Designing a minibinder for a molybdopterin synthase sulfur carrier subunit

This site poses a problem of mixed chemistry. Aromatic and aliphatic side chains lie exposed on its strands and loops, bordered by amides and charges, so a binder must cover the nonpolar patches without leaving the polar groups stranded. The target is the sulfur carrier subunit of a bacterial molybdopterin synthase, and the binder is a helical miniprotein of 83 residues. All structures and binding outcomes here are computed, not measured.

Target sequence: MEVKVLFFASIRDITGMQNIGLQLADDTTVSGLRKELIRKYPKLKCTDTKCAVAVNQEYVADDQILSNGDEVALIPPVSGG

Starting binder: SFEIHEARIYFKVAKQMFDEIEKNPSLELIIKFFDTSLLTIERLKEIKEENPNADKEIDIPAILKNIRESTEKAMKALEKVLQ

Backbone model:
């Protein structure tokens, strides 16, 4: 399955991208997405438990299962900016 | 625009964090709420500076009013958590 990942603020500076399409195994969770993003962009150390995650503009927990076509936003902490 | 979409996401997420604070307050969630609210305000400021017609796309006064009201209540919740 594929999701669209939006990179905001300092996350965009780290990745150099406004957004990406990311291929994931079916039934991947938000926690799994964080690990794949760190694997792809090792400098995203703030994507651990400190960044809030929105799926389709809704705040979600790390055990939320992702679906094909989901829009996922990583929201950095202000101080880690 | 991407910036308006970003601000909307920050605001919607802050509202959901606030709703959860009212049900089950915690220091961590309250801090995340204040962080996300500040991101919303900073982004709205930039949008207004870059696009004088932003009011037609996003109701900045309504968002700021909501943030003011929820931060007042979140501060009361913070006081109780720190007791």
């Amino acid at each position: 399955m594929e999701v669209k990942v939006l990179f905001f603020a300092s996350i965009r500076d780290i990745t150099g991208m406004q957004n990406i399409g990311l291929q994931l195994a079916d039934d991947t969770t938000v926690s799994g997405l964080r690990k794949e993003l760190i694997r792809k962009y090792p400098k995203l150390k703030c994507t651990d438990t400190k960044c809030a995650v929105a799926v389709n503009q809704e705040y979600v927990a790390d055990d939320q299962i992702l679906s094909n076509g989901d829009e996922v936003a990583l929201i950095p902490p202000v101080s880690g900016g | 625009s991407f910036e308006i979409h970003e601000a909307r996401i920050y605001f919607k997420v802050a509202k959901q964090m606030f709703d959860e604070i009212e049900k089950n307050p915690s220091l961590e969630l309250i801090i995340k709420f204040f962080d996300t609210s500040l991101l919303t305000i900073e982004r709205l400021k930039e949008i207004k500076e870059e696009n004088p017609n932003a009011d037609k796309e996003i109701d900045i006064p309504a968002i700021l009013k909501n943030i003011r009201e929820s931060t007042e209540k979140a501060m009361k919740a913070l006081e109780k958590v720190l007791q």

At the start, the binder's first helix lies across the target's Phe8, Gln57, Tyr59 and Ile75, while its second helix meets the target's Val78. Each variant is built from, and compared with, the best design so far, called the parent.

1. The first variant combines N24E, K32L and L38M. In the binder, loop residue Asn24 has no lasting target contact, Lys32 grazes the target's Thr49 and Tyr59, and Leu38 rests on its Val78. With these substitutions, the predicted interaction is essentially undisturbed, and the parent stays. Glu24 remains out of contact, Leu32 only brushes Tyr59, and Met38 only brushes Val78. All three positions appear peripheral, though opposing effects could be cancelling.

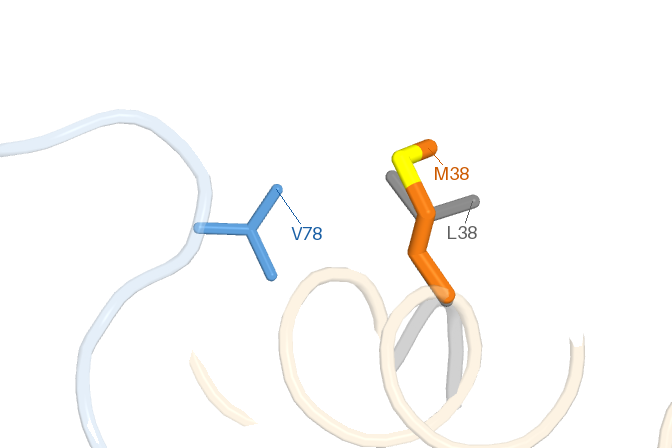
L38M beside the target's Val78, with the old side chain in gray, the new one in orange and target residues in blue. The close-ups each come from a single predicted structure, whose polar contacts are dashed; the text counts only contacts that most of the models share.

2. Next come E6F, I9L and K12F, all on the first helix. The binder's Glu6 lies against the target's Phe8, Ile9 touches its Phe8, Gln57 and Ala73, and Lys12 hydrogen-bonds to its Gln57. Against the parent, predicted binding is far worse, and the variant is dropped. It has no reliable docked position, so new contacts cannot be described. Two aromatic rings replacing flexible polar side chains may crowd this face, but no single substitution can be blamed.

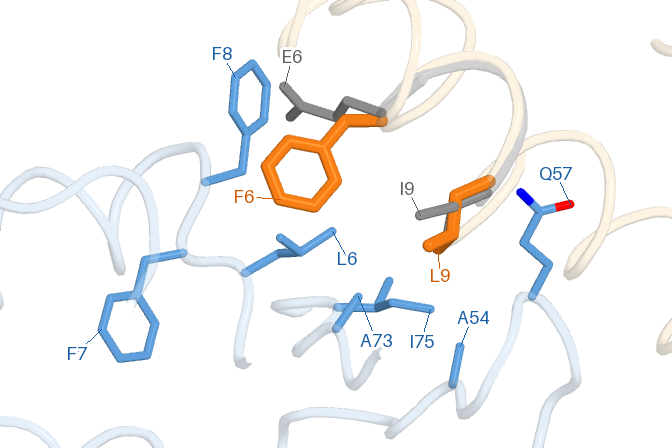
I9L and E6F near the target's Phe8, Gln57, Ala73 and Ile75.

3. The same binder positions now receive E6Q, I9H and K12R, replacing the side chains that meet the target's Phe8, Gln57 and Ala73. The computed reading is a large loss in affinity, so the parent stands. Again the binder cannot be placed with confidence. Putting a polar ring into the largely nonpolar seat of Ile9 is one plausible cost, and removing the charge of Glu6 is another.

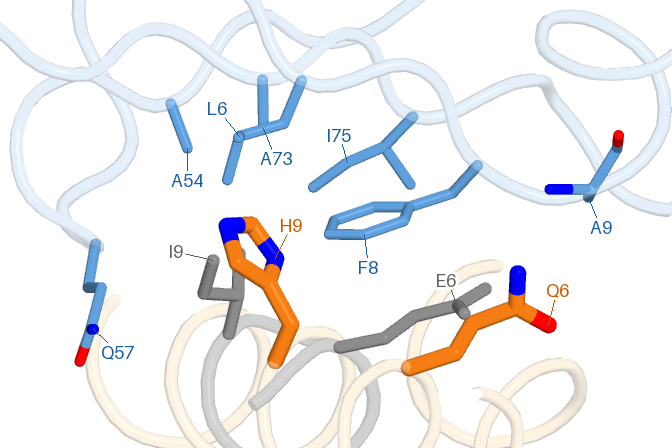
I9H and E6Q near the target's Phe8, Ala9, Gln57 and Ala73.

4. L38M is now made alone, at a second-helix leucine that leans on the target's Val78. Carrying it, the binder is about unchanged in predicted binding, and the parent keeps its leucine. Met38 covers the same valine. This contact seems to accept either of two nonpolar side chains of similar size.

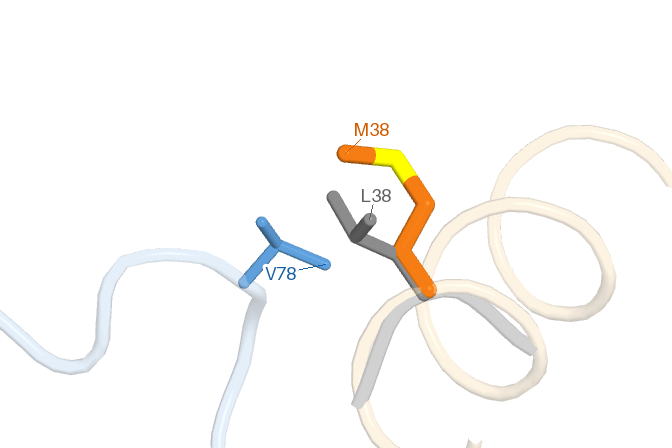
L38M next to the target's Val78.

5. This variant carries K12R, Q16R and L39I. The binder's Lys12 hydrogen-bonds to the target's Gln57, Gln16 lies along its Glu58 and Tyr59 and bonds to the Tyr59 backbone, and Leu39 sits against its Val78. Due to these substitutions, the modelled interaction is severely undermined, and none is kept. Both arginines form salt bridges with Glu58, and Arg12 of the binder bonds to the Gln57 backbone. However, position 16 loses its hold on Tyr59, and Ile39 only skims the target's Ile75, Pro76 and Val78. Exposed salt bridges compete with water and probably repay little of the lost close fit.

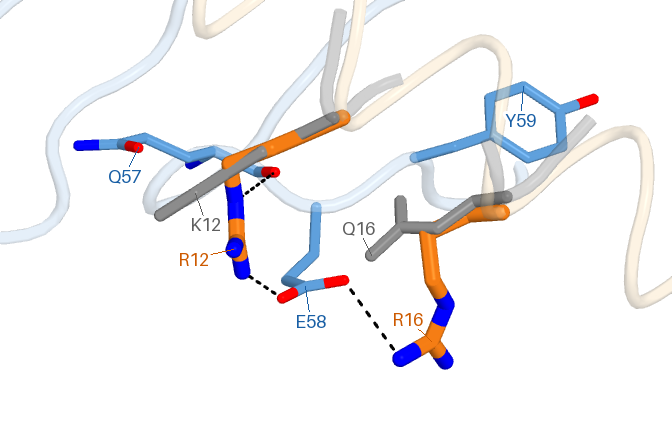
Q16R and K12R with the target's Gln57, Glu58 and Tyr59.

6. Y10Q replaces a binder tyrosine that contacts the target's Phe8 and Ile75. Relative to the parent, predicted binding is better, and this variant becomes the new parent. Gln10 keeps Phe8 and lets go of Ile75. Elsewhere, the binder's Glu6 gains a hydrogen bond to the backbone of the target's Ala9, and its Asp35 and Leu39 reach the target's Pro77 and Pro76, respectively. The binder's Ile9 loses Ala73, and Lys12 loses its hydrogen bond to Gln57. Removing the bulky ring seems to let both helices settle into a more favorable position.

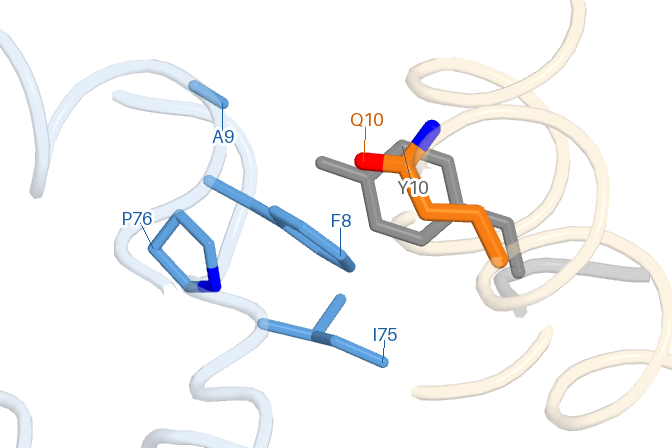
Y10Q among the target's Phe8, Ala9, Ile75 and Pro76.

7. H5S shortens the binder's His5, which lies against the target's Glu71 and hydrogen-bonds to it. The likely result, by prediction, is a loss in affinity, and histidine stays. Ser5 makes no persistent contact with the target. Serine can also donate a hydrogen bond, but it is apparently too short to reach this carboxylate.

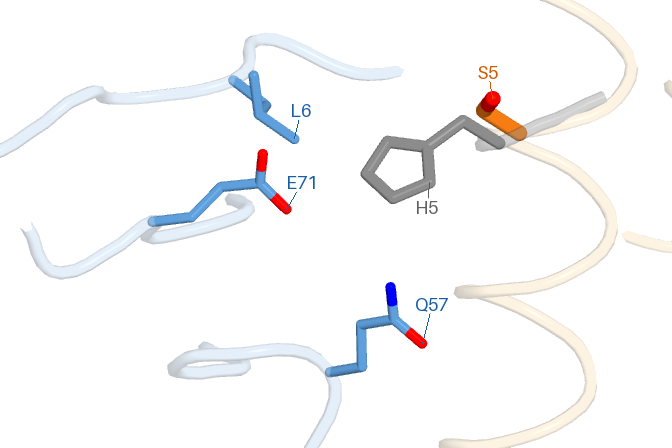
H5S near the target's Leu6, Gln57 and Glu71.

8. K32L is tested alone on the binder's Lys32, which lightly touches the target's Thr49, Lys50 and Tyr59. Carrying it, the binder is impaired in predicted binding, so lysine is retained. Leu32 keeps only a glancing contact with Tyr59. Such faint contacts do not explain the loss, particularly since the same substitution showed no net cost as part of variant 1.

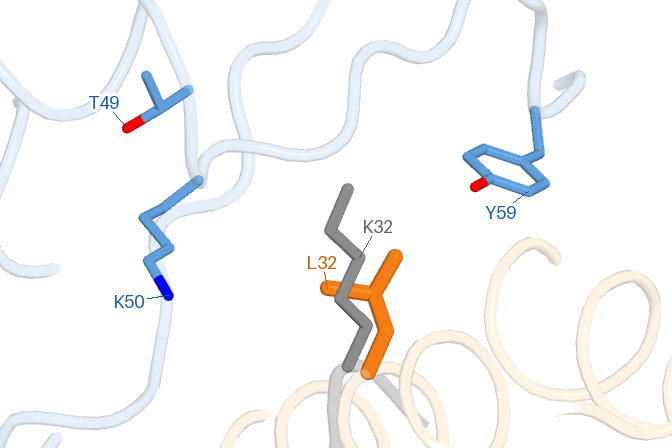
K32L near the target's Thr49, Lys50 and Tyr59.

9. F2Y, K12E and D35E are made together. The binder's Phe2 touches the target's Phe8 and Gln18, Lys12 lies on its Gln57 and now pairs with its Glu58, and Asp35 meets its Pro77 and Val78. With this set, the predicted interaction is greatly weakened, and the parent holds. Tyr2 bonds to the Gln18 backbone but leaves Phe8, Glu12 hardly reaches Gln57, and Glu35 keeps the aspartate's partners. The charge reversal is a reasonable suspect, since it removes a salt bridge and puts an acid near Glu58, but it is not isolated.

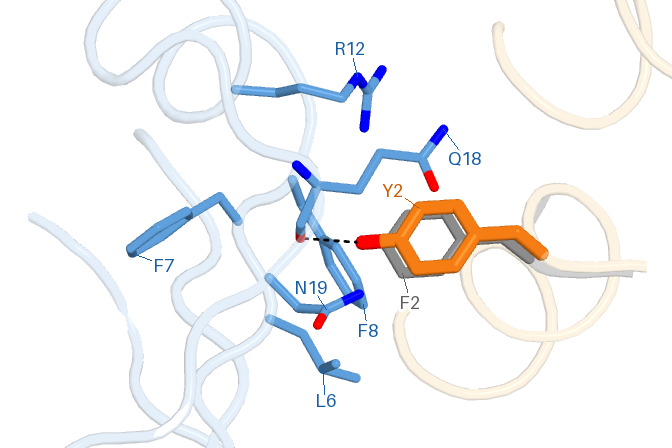
F2Y with the target's Phe8, Gln18 and Asn19.

10. F2Y by itself adds a hydroxyl to the binder ring that contacts the target's Phe8 and Gln18. Compared with the parent, computed binding is worse, and phenylalanine remains. Tyr2 again bonds to the Gln18 backbone and loses Phe8, a trade in which the aromatic contact appears to be worth more. The loss is smaller than in variant 9, suggesting that K12E, D35E or both added to the damage there.

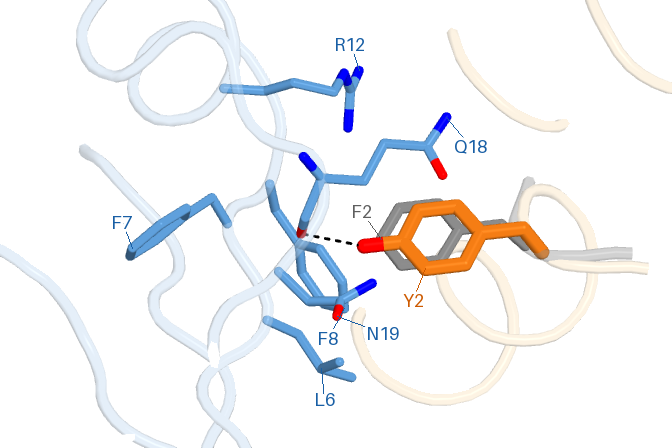
F2Y alone, near the target's Leu6, Phe8 and Gln18.

11. The next substitutions are E6D, I9E and Q10E. All three original binder residues touch the target's Phe8. Ile9 also meets its Gln57, while Glu6 bonds to the backbone of its Ala9 and forms a salt bridge with its Arg12. The prediction points to a steep fall in affinity, and the variant is discarded. No dependable bound arrangement emerges. Clustering carboxylates over an aromatic ring probably costs too much in lost hydration, and the shorter Asp6 may not reach the glutamate's partners.

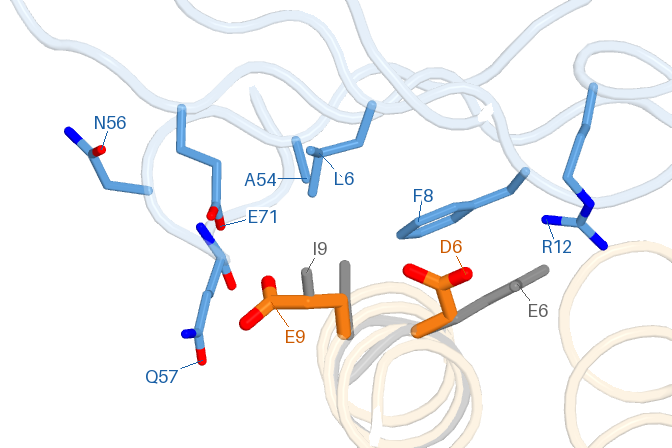
I9E and E6D laid onto the parent's pose, near the target's Phe8, Arg12, Gln57 and Glu71.

12. F2H, E6Q and Q10R also alter binder residues surrounding the target's Phe8, including the glutamate paired with the target's Arg12. Carrying them, the binder is badly impaired in predicted binding, and the parent is kept. Its placement on the target is uncertain. Neutralizing position 6 while adding a positive charge at position 10 could disfavor approach to that arginine, and histidine offers Phe8 a more polar neighbor. The individual effects cannot be separated.

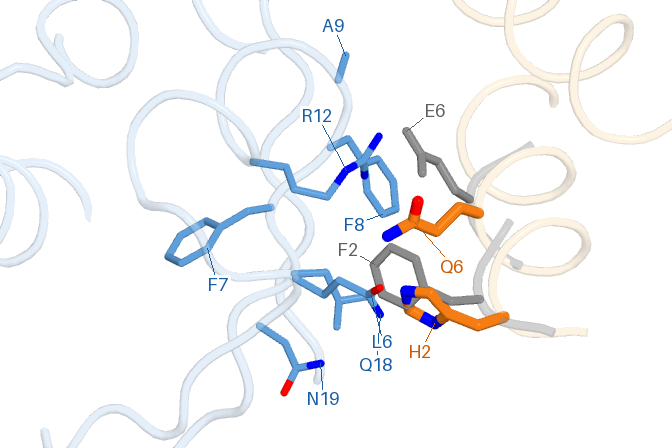
F2H and E6Q laid onto the parent's pose, near the target's Phe8, Ala9, Arg12 and Gln18.

13. This variant has L29T, K32L and N53G. The binder's Leu29 grazes the target's Tyr59, Lys32 grazes its Thr49, Lys50 and Tyr59, and loop residue Asn53 makes no steady contact. Under these substitutions, the modelled interaction is about as before, so the parent is unchanged. Thr29 and Gly53 have no lasting partners, but Leu32 now nestles against the target's Ala52 and Tyr59. That closer fit may offset the cost seen in variant 8, suggesting that the effect of leucine here depends on its surroundings.

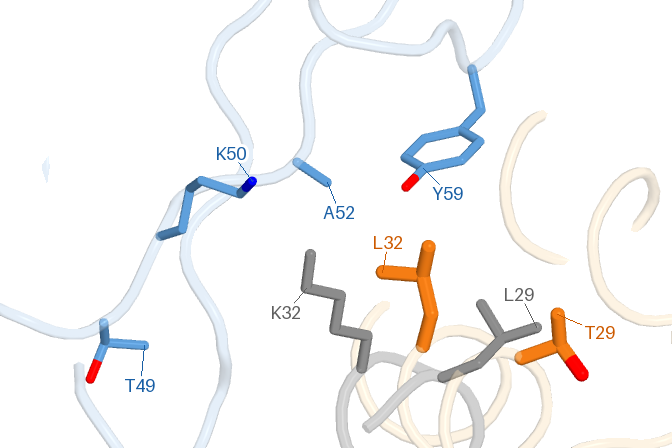
K32L and L29T with the target's Thr49, Lys50, Ala52 and Tyr59.

14. I9V, Q10L and K15R come next. The binder's Ile9 contacts the target's Phe8 and Gln57, Gln10 contacts its Phe8, and Lys15 has no regular partner. Set against the parent, predicted binding is equivalent, and the substitutions are not carried forward. Val9 keeps the isoleucine's contacts, Leu10 touches both Phe8 and the target's Ile75, and Arg15 stays clear. At least in this combination, position 10 seems to accept a medium-sized uncharged side chain other than an amide.

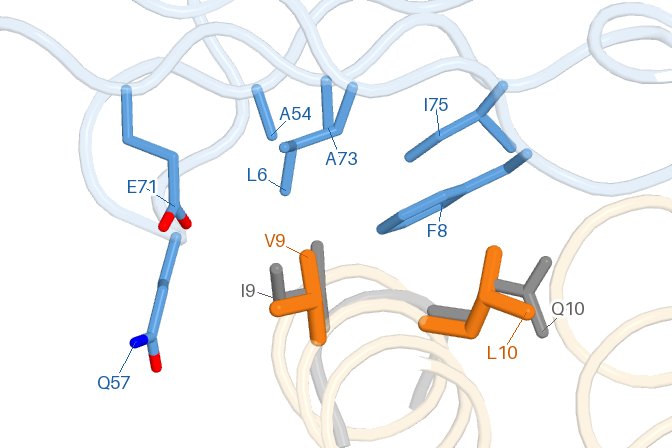
I9V and Q10L among the target's Phe8, Gln57, Ala73 and Ile75.

15. E6I replaces only the binder's Glu6, which touches the target's Phe8, bonds to its Ala9 backbone and pairs with its Arg12. The computed verdict is a large drop in affinity, and glutamate stays. Ile6 lies against the target's Leu6 and Phe8 but can make neither polar interaction. The binder's Ile9 also shifts from Phe8 to Ala73, Asp35 loses Pro77, and Leu38 loses Val78. The glutamate therefore seems to anchor the whole binder, which fits the poor predictions for every earlier variant that replaced it.

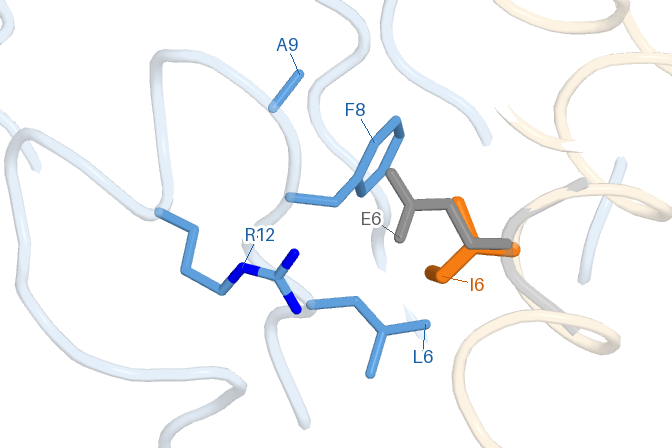
E6I with the target's Leu6, Phe8, Ala9 and Arg12.

16. Q16M, L39I and R43N span both helices. The binder's Gln16 hydrogen-bonds to the target's Glu58 and Tyr59 backbone, Leu39 rests on its Pro76 and Val78, and Arg43 sits near the like charge of its Arg12. Carrying these substitutions, the binder is far weaker in predicted binding, and the parent remains. No trustworthy complex is obtained. Any relief of charge repulsion is apparently outweighed, perhaps because methionine cannot replace the amide's hydrogen bonds or because isoleucine fits poorly. Variant 5 also changed positions 16 and 39 together, so their roles remain entangled.

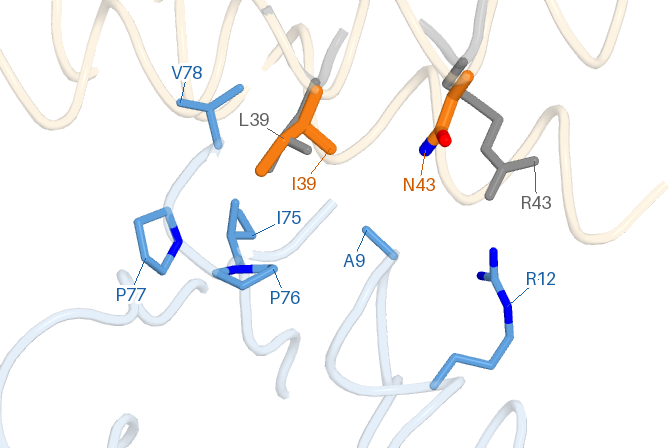
L39I and R43N near the target's Arg12, Pro76, Pro77 and Val78.

17. This variant combines I9V, E28N and L38M. The binder's Ile9 touches the target's Phe8 and Gln57, Glu28 has no stable contact, and Leu38 meets the target's Val78. Due to these substitutions, the predicted interaction is reinforced, and the variant becomes the parent. Val9 and Met38 keep the same partners, and Asn28 has none. Meanwhile, the binder's His5 gains contact with Gln57, and Gln10 reaches the target's Ile75. The smaller valine may let the helix sit closer, but I9V and L38M each appeared earlier without a net gain, so the credit belongs to the combination.

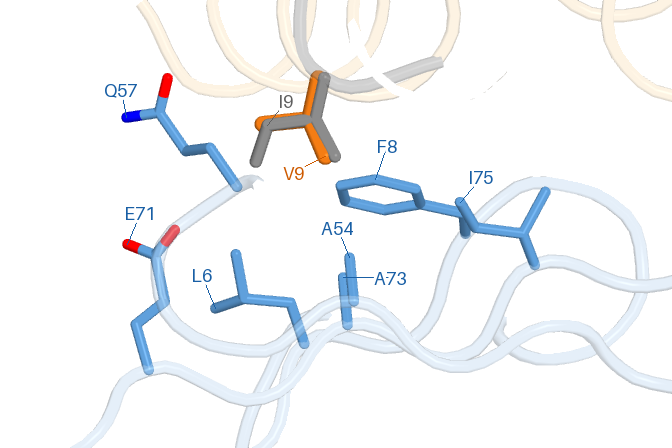
I9V among the target's Phe8, Gln57, Ala73 and Ile75.

The best design overall is variant 17, which differs from the start by I9V, Y10Q, E28N and L38M. Its predicted binding is far better than that of the starting design, and its interface is modelled with confidence.

Final binder: SFEIHEARVQFKVAKQMFDEIEKNPSLNLIIKFFDTSMLTIERLKEIKEENPNADKEIDIPAILKNIRESTEKAMKALEKVLQ

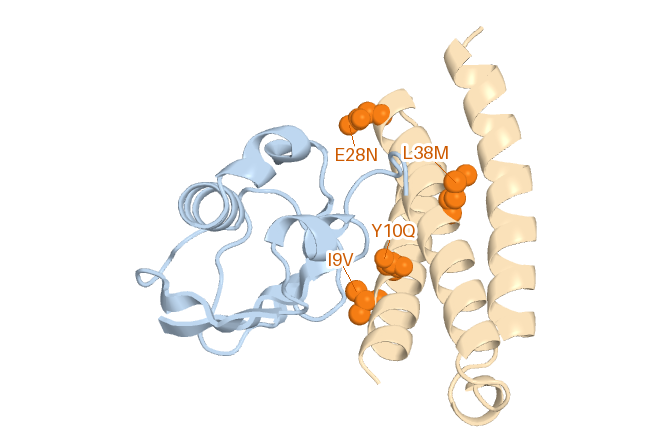
The final complex, with the target in pale blue, the binder in pale orange and the side chains that differ from the start as orange spheres.

For this target, the predictions favor a close-fitting, uncharged cover for its Phe8: phenylalanine at binder position 2, valine or isoleucine at 9, and a medium-sized residue such as glutamine at 10. Beside this patch they favor glutamate at 6, reaching the target's Ala9 backbone and Arg12, and histidine at 5, reaching its Glu71. Lysine at 12 and glutamine at 16 suit the target's Gln57 to Tyr59, although the evidence comes only from combined substitutions. The binder's Val13 and Met17 supply nonpolar contact with Tyr59 and were never varied. On the second helix, Asp35, leucine or methionine at 38, and Leu39 cover the target's Pro76 to Val78.

The predictions argue against replacing the binder's Glu6, shortening His5, placing tyrosine at 2 or 10, introducing leucine at 32 on its own, or crowding new charges over the target's Phe8. An added hydrogen bond or salt bridge is not expected to help if it displaces a well-fitted contact.